User: What surface does this minibinder cover on its target, a TrmB C-terminal domain-containing protein from Nitrosocosmicus?

Target: MKIFEELWNMAIPFAIRKKELEYENKKDTKRITGDSENIQREIEVLTLTCKKDLTMLSSNNFLCLLLNKFSFIKSLSSILQRGISIKILAINVDEYLVKQIASINESLQSIRPIQLGFSNKIGDLNEMIMIFNDKNLLRVNYNQDNLLIAVFSNQEHAVLVQQLMFEKYWNEAES

Starting binder: NKKEKLKELIKEAIKLIKKVLKNGSSKYEKEINPILKKLQEAVEKYYNIDEFLIWTLKSLIRFLKPFIDDN

Structure prediction before any mutation:
Amino acid sequence: MKIFEELWNMAIPFAIRKKELEYENKKDTKRITGDSENIQREIEVLTLTCKKDLTMLSSNNFLCLLLNKFSFIKSLSSILQRGISIKILAINVDEYLVKQIASINESLQSIRPIQLGFSNKIGDLNEMIMIFNDKNLLRVNYNQDNLLIAVFSNQEHAVLVQQLMFEKYWNEAES
Amino acid sequence: NKKEKLKELIKEAIKLIKKVLKNGSSKYEKEINPILKKLQEAVEKYYNIDEFLIWTLKSLIRFLKPFIDDN
């Protein structure tokens, strides 16, 4: 048995807990600096700290990027087993995306499967907008130099605007 | 100087959103008015109007675009 590997795995939940406390204690808007690995790591931390729900409004290219980054599927498995609601709204119907989500839902057999919707009324969206626990917002997009960037915010007005957008298009997609 | 011009543009955008709510999207008034109040407070409290605040406002305008085009 690898005693150091066990100690390392036990320390990961403490680091996640520390990040949870930081998010709760400070209203802030900040850019996630560095490369795509830093953005992926922030998504992982936010996903693993999720206690209630996760909503995503996204163009299909960013959803494919997210799902093909291998650690995110494992993060989804963890939070789905806890019964957390996950809703994904994409801007275009995509047969491969449907198959990917269906496969995840079948393999997990969770009480709350991932809900996937499509809306062609959003227009030319080229970003991914994630809302964790109704209070932590992450926007991922490309800047004018075609570099992947992300912005985190827990400012109430920013979260509320994006929740309103999501709810409108989500309800239209279901009807 | 740039801050003052940007602040005025944001105030005009909020005024436009309120007008659109009255004329064509009144079913969203209950949901949007609290958000507009929070946005107006954010503009008044912050010295630095940044790209993220502008993006937030653009998102709301995009949501309301069909009603804006009708006016």

Model: It covers a helical face running from H157 to K168, neighbouring strands bearing T29, I129, L137, R139, V151 and S153, and loop residues I122 and E127. The binder's third helix makes most of the contacts, helped by its second. All structures and binding outcomes here are computed, with none measured experimentally.

User: The first mutant changes L to I at position 53, where the leucine grazes the target's H157. What happens?

Model: Predicted binding is essentially unchanged, so the parent sequence stays. The isoleucine makes no lasting target contact, and the binder's E51 loses its salt bridge to the target's R31. Neither contact seems essential.

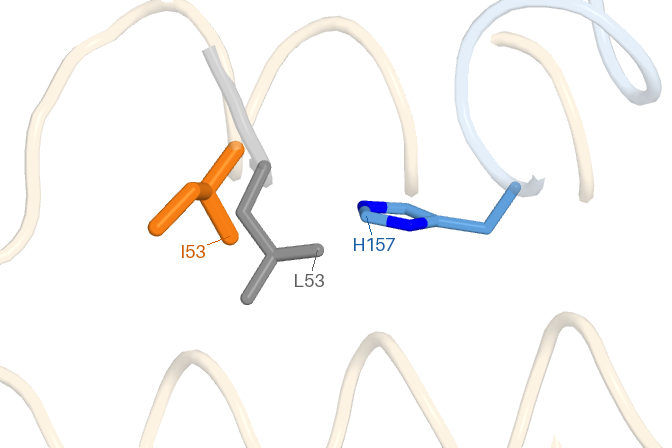
L to I at position 53 beside H157, with the old side chain gray, the new one orange and target residues blue. Throughout, dashed lines are the polar contacts of just the one model drawn; the text goes by what most predictions agree on, which may be fewer bonds.

User: What about S to R at position 59? The serine hydrogen-bonds to the target's Q162.

Model: That mutant is predicted to bind more weakly and is set aside. Its placement is too uncertain to read contacts from, but arginine is probably too long for a site that suits serine.

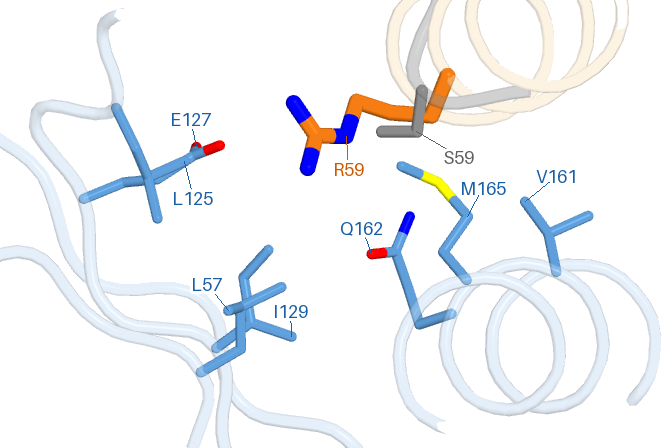
S to R at position 59, with the target's E127, V161, Q162 and M165 nearby.

User: Take I to N at position 32 with A to V at position 42. Neither original residue keeps contact with the target.

Model: The pair performs about equally in silico and is not kept. The new residues also stay off the target, yet the binder shifts: its first helix meets the target's H157 and L160, while its own I35 and K38 lose contact. The two arrangements appear comparable.

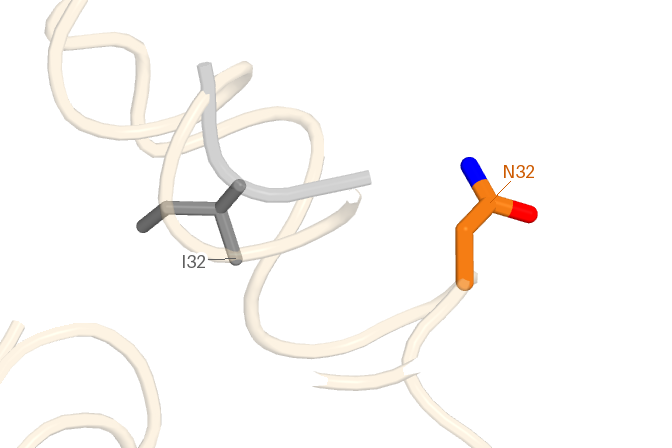
I to N at position 32, with the old binder laid onto the new pose and no target residue close enough to draw.

User: And R to E at position 62 with F to A at position 63? The arginine hydrogen-bonds to the backbone of the target's I122, and the phenylalanine rests on L164, M165 and K168.

Model: Predicted binding is weaker, so both are dropped. No reliable pose emerges. Glutamate cannot donate arginine's hydrogen bond and alanine offers little hydrophobic surface, so either change could be responsible.

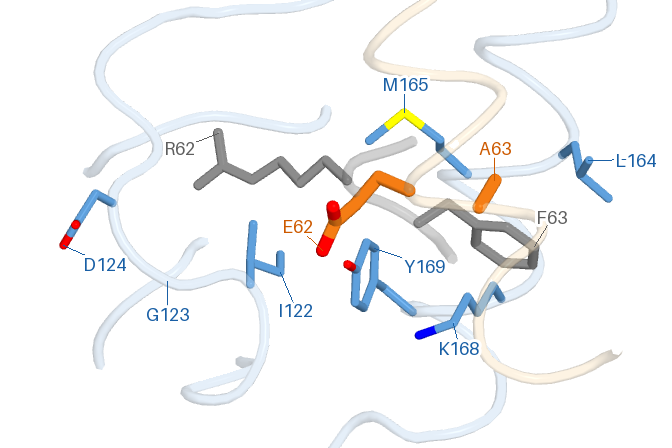
R to E at position 62 and F to A at position 63, near the target's I122, L164, M165 and K168.

User: How does S to D at position 59 fare, replacing the serine bonded to the target's Q162?

Model: It underperforms badly in silico and is discarded, with no dependable pose. Since arginine also underperforms, the site may lack room for larger side chains or resist burying either charge.

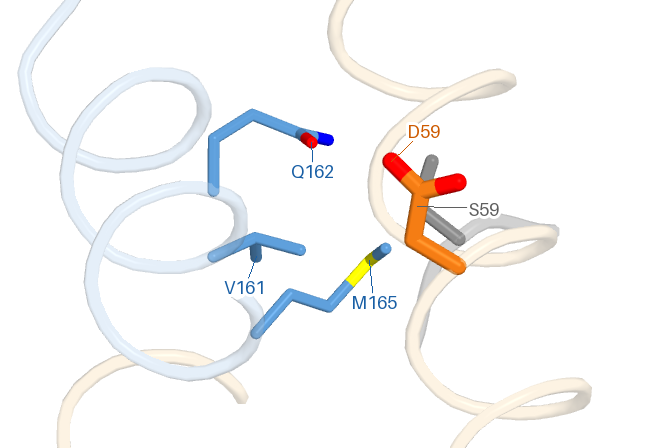
S to D at position 59, laid onto the parent's pose beside the target's V161, Q162 and M165.

User: Consider I to T at position 17 and P to E at position 34, both without stable target contacts.

Model: This mutant is predicted to bind more tightly and becomes the parent sequence. The binder's R62 now reaches the target's M165, and its F67 reaches K168. The threonine makes no lasting contact, and the glutamate lies near the target's like-charged E156, so their own contacts don't explain the gain. Removing proline might steady the second helix, but neither change is tested alone.

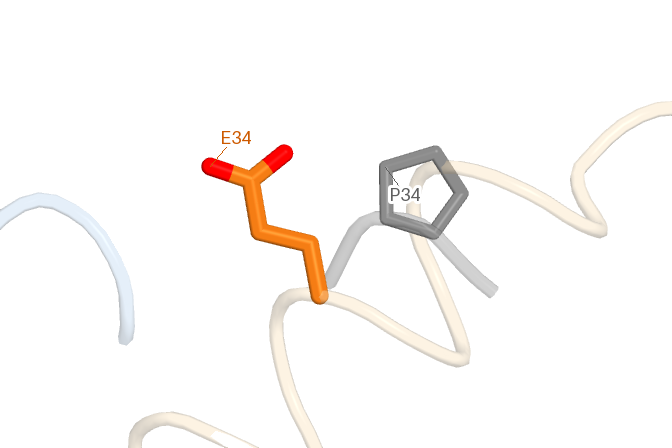
P to E at position 34, with no target residue close enough to draw.

User: What does L to Y at position 53 do, given the leucine's light touch on the target's H157?

Model: The mutant binds more weakly in the prediction, so leucine stays. Tyrosine does add a hydrogen bond to the target's Q155, but its bulkier, more polar side chain may fit less well than leucine or isoleucine.

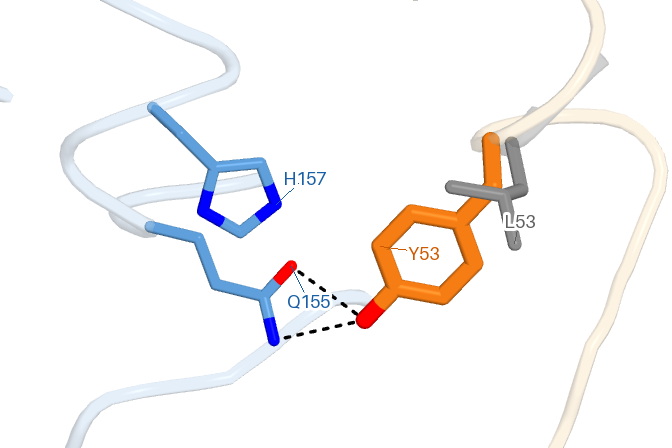
L to Y at position 53, beside the target's Q155 and H157.

User: Suppose F becomes Y at positions 52 and 67. The first sits against the target's T29, L137, V151, S153 and A158, the second against K168.

Model: Predicted binding holds about level, and the parent sequence is retained. Both tyrosines keep those partners, suggesting that the rings matter and the hydroxyls are tolerated. The binder also shifts, engaging its I10 and I14 in place of Y28 and I35.

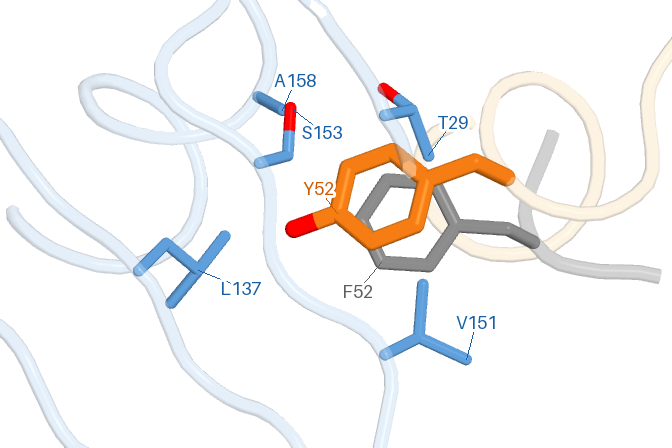
F to Y at position 52, among the target's T29, L137, V151, S153 and A158.

User: And S to I at position 59 with L to S at position 60? The serine bonds to the target's Q162, and the leucine lies against V161.

Model: Predicted binding is much weaker, and neither is kept. The pose is unreliable. Swapping the polar and hydrophobic positions plausibly sacrifices both the hydrogen bond and the packing, though their costs cannot be separated.

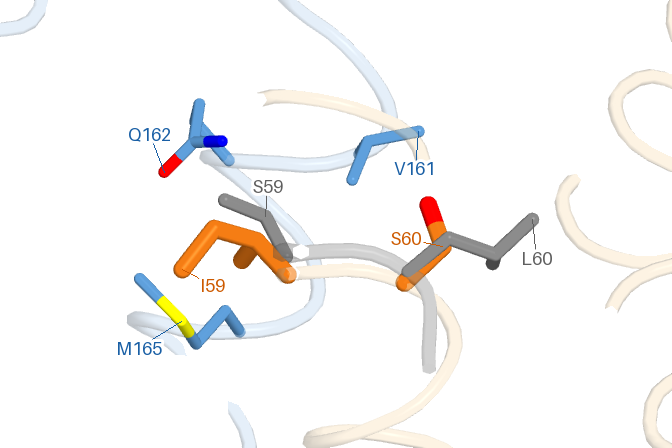
S to I at position 59 and L to S at position 60, near the target's V161, Q162 and M165.

User: What about P to G at position 66? The proline leans on the target's K168.

Model: It outperforms by a wide margin in silico and is the new parent sequence. Glycine has no lasting target contact. The binder moves, bringing its I14 onto the target's H157, L160 and V161 and releasing its Y28 and I35. Similar shifts brought no gain earlier, so the benefit may come from relieving a proline distortion in the third helix.

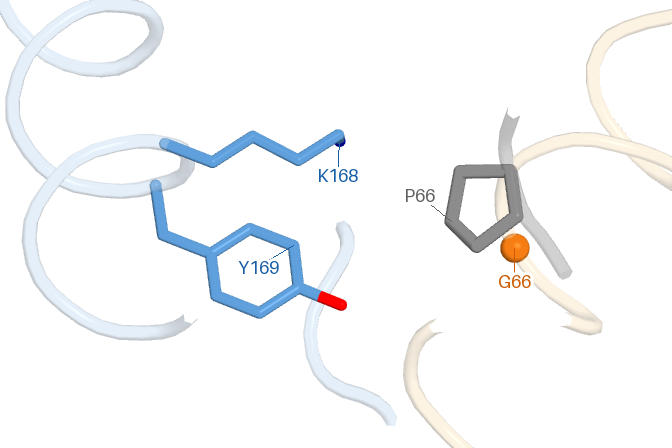
P to G at position 66, beside the target's K168 and Y169.

User: Take W to V at position 55 with R to W at position 62. The tryptophan hydrogen-bonds to the target's E127 and contacts I129, L137, R139 and Q162. The arginine now only skims I122, D124, L125 and E127.

Model: This mutant is predicted to bind far more weakly and is dropped. Valine scarcely reaches the target's R139, while the new tryptophan rests on I122. The binder's F52 also loses L137, S153 and A158. Vacating the large site at position 55 is the likelier cause, though both changes may contribute.

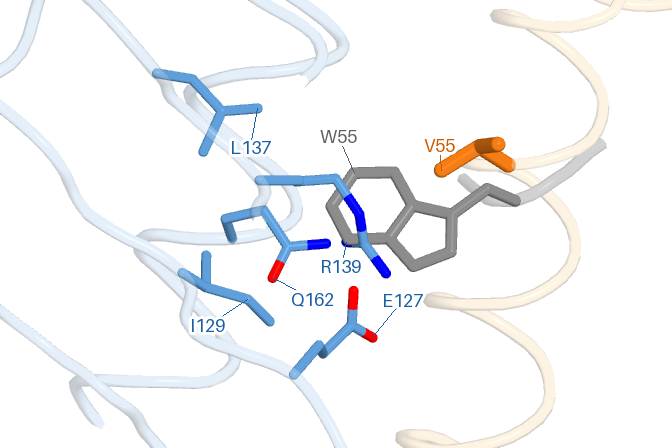
W to V at position 55, with the target's E127, I129, L137, R139 and Q162.

User: How about F to L at position 52, where the ring meets the target's T29, L137, V151, S153 and A158?

Model: It underperforms in silico, so phenylalanine stays. Leucine touches only the target's K30 and V151, and the binder slips back to using its Y28 and I35 instead of I14. With tyrosine tolerated earlier, this patch seems to need a broad aromatic ring.

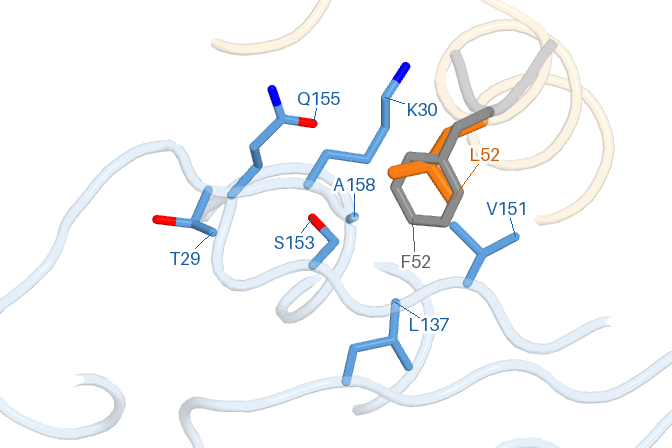
F to L at position 52, near the target's T29, K30, L137, V151, S153 and A158.

User: And F to I at position 63? That ring now contacts the target's L164, M165, K168 and Y169.

Model: Predicted binding is stronger, and this mutant takes over as the parent sequence. Isoleucine keeps only L164 and M165. The binder's L21 gains the target's E167 and its R62 regains the backbone bond to I122, although its I14 leaves L160. A more compact hydrophobic residue may let its neighbours settle closer.

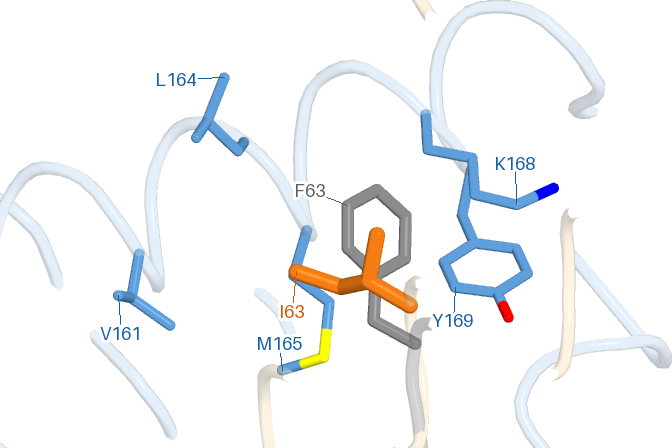
F to I at position 63, beside the target's L164, M165, K168 and Y169.

User: What follows from W to E at position 55, replacing the ring that bonds to the target's E127 and touches I129, L137, R139 and Q162?

Model: Much weaker predicted binding, so tryptophan remains. Glutamate only brushes the target's R139, and the binder shifts, pulling its first helix off H157. Like valine, glutamate probably can neither fill the site nor donate the hydrogen bond to E127.

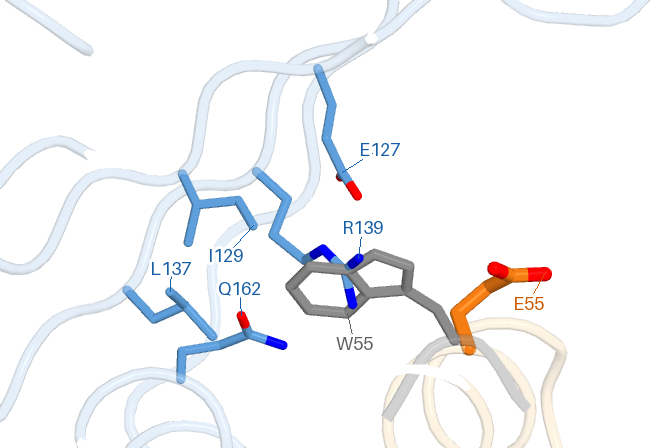
W to E at position 55, among the target's E127, I129, L137, R139 and Q162.

User: Consider I to K at position 14 and F to D at position 67. The isoleucine covers the target's H157, V161 and L164, and the phenylalanine lies along K168.

Model: The pair is predicted to bind more weakly and is not adopted. Lysine contacts only the target's L160. Aspartate forms a salt bridge with K168 but sits near negatively charged E172, and the binder's D70 loses its own bridge to K168. Lost hydrophobic packing, crowded negative charges or both could explain it.

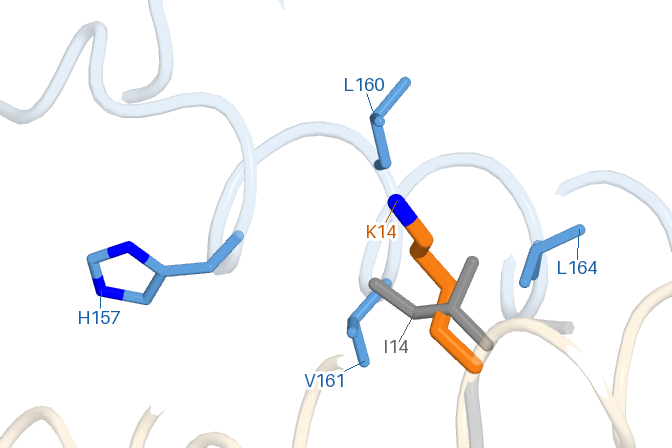
I to K at position 14, near the target's H157, L160, V161 and L164.

User: What about D to E at position 70? The aspartate forms a salt bridge with the target's K168, close to E172.

Model: Predicted binding barely moves, and the parent sequence stands. Glutamate keeps both the bridge and the like-charged neighbour, so the extra length seems immaterial.

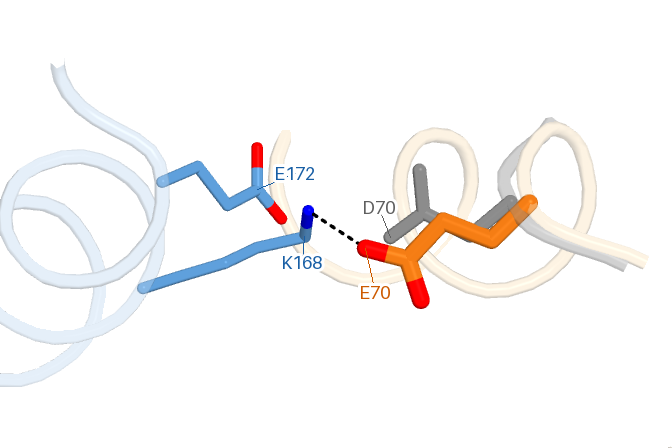
D to E at position 70, with the target's K168 and E172.

User: And K to E at position 7 with N to K at position 33? The lysine touches the target's H157, while the asparagine has no regular partner there.

Model: The mutant performs much like the parent in silico and is not carried forward. Glutamate still touches H157, the new lysine stays off the target, and the binder's I14 regains L160. The contact at position 7 appears to depend little on charge.

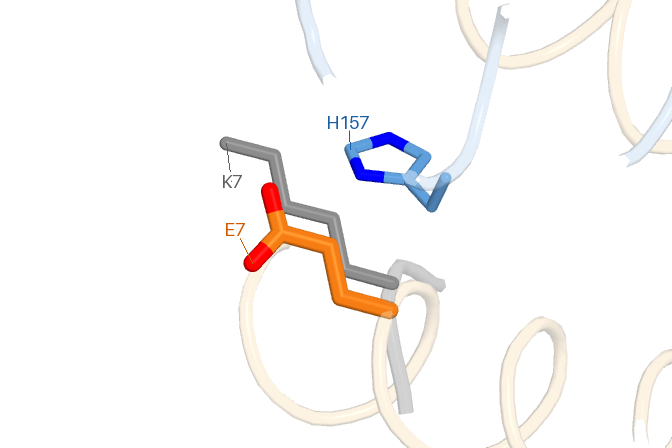
K to E at position 7, beside the target's H157.

User: How does L to Q at position 53 fare, where the leucine just reaches the target's H157?

Model: It is predicted to bind far more weakly, so leucine stays. Glutamine hydrogen-bonds to the target's Q155 and H157, but the binder shifts and its K7, I10 and I14 all leave H157. As with tyrosine, new hydrogen bonds bring no benefit. An aliphatic residue here may support the binder's own packing and orientation.

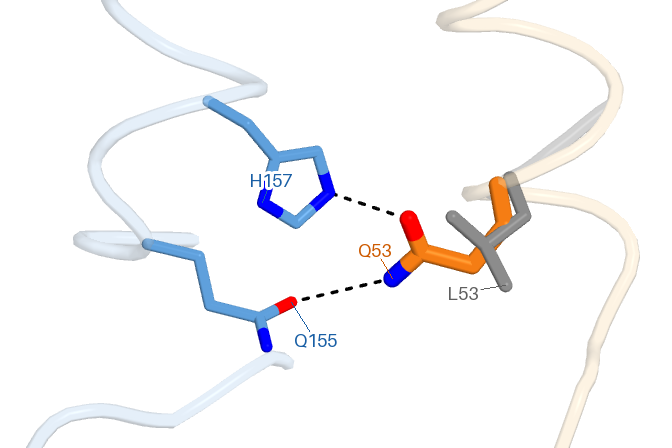
L to Q at position 53, beside the target's Q155 and H157.

User: Which design comes out best overall?

Model: The one combining I to T at position 17, P to E at position 34, F to I at position 63 and P to G at position 66. It is predicted to bind far more tightly than the start, with a confidently modelled interface formed by its first and third helices.

Final binder: NKKEKLKELIKEAIKLTKKVLKNGSSKYEKEINEILKKLQEAVEKYYNIDEFLIWTLKSLIRILKGFIDDN

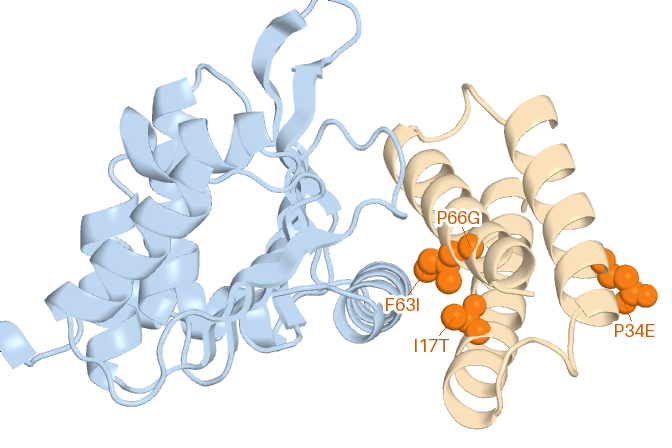
The whole final complex, with the target pale blue, the binder pale orange and side chains that differ from the start as orange spheres.

User: What does this target want from a binder?

Model: The predictions favor two aromatic anchors: phenylalanine or tyrosine at position 52 on the target's strands, and tryptophan at position 55, bonded to E127. They favor a small serine at position 59 facing Q162, and retain arginine at position 62 for the backbone of I122.

Along the target's helix, the preferred design places hydrophobic residues at positions 14, 21, 60 and 67, with isoleucine favored over phenylalanine at 63. Either acidic residue at position 70 pairs with the target's K168, and position 53 does best as leucine or isoleucine.

The predictions argue against shrinking the anchors, putting bulk or charge at position 59, keeping proline at position 66, and trading hydrophobic side chains for polar ones merely to add a hydrogen bond or salt bridge.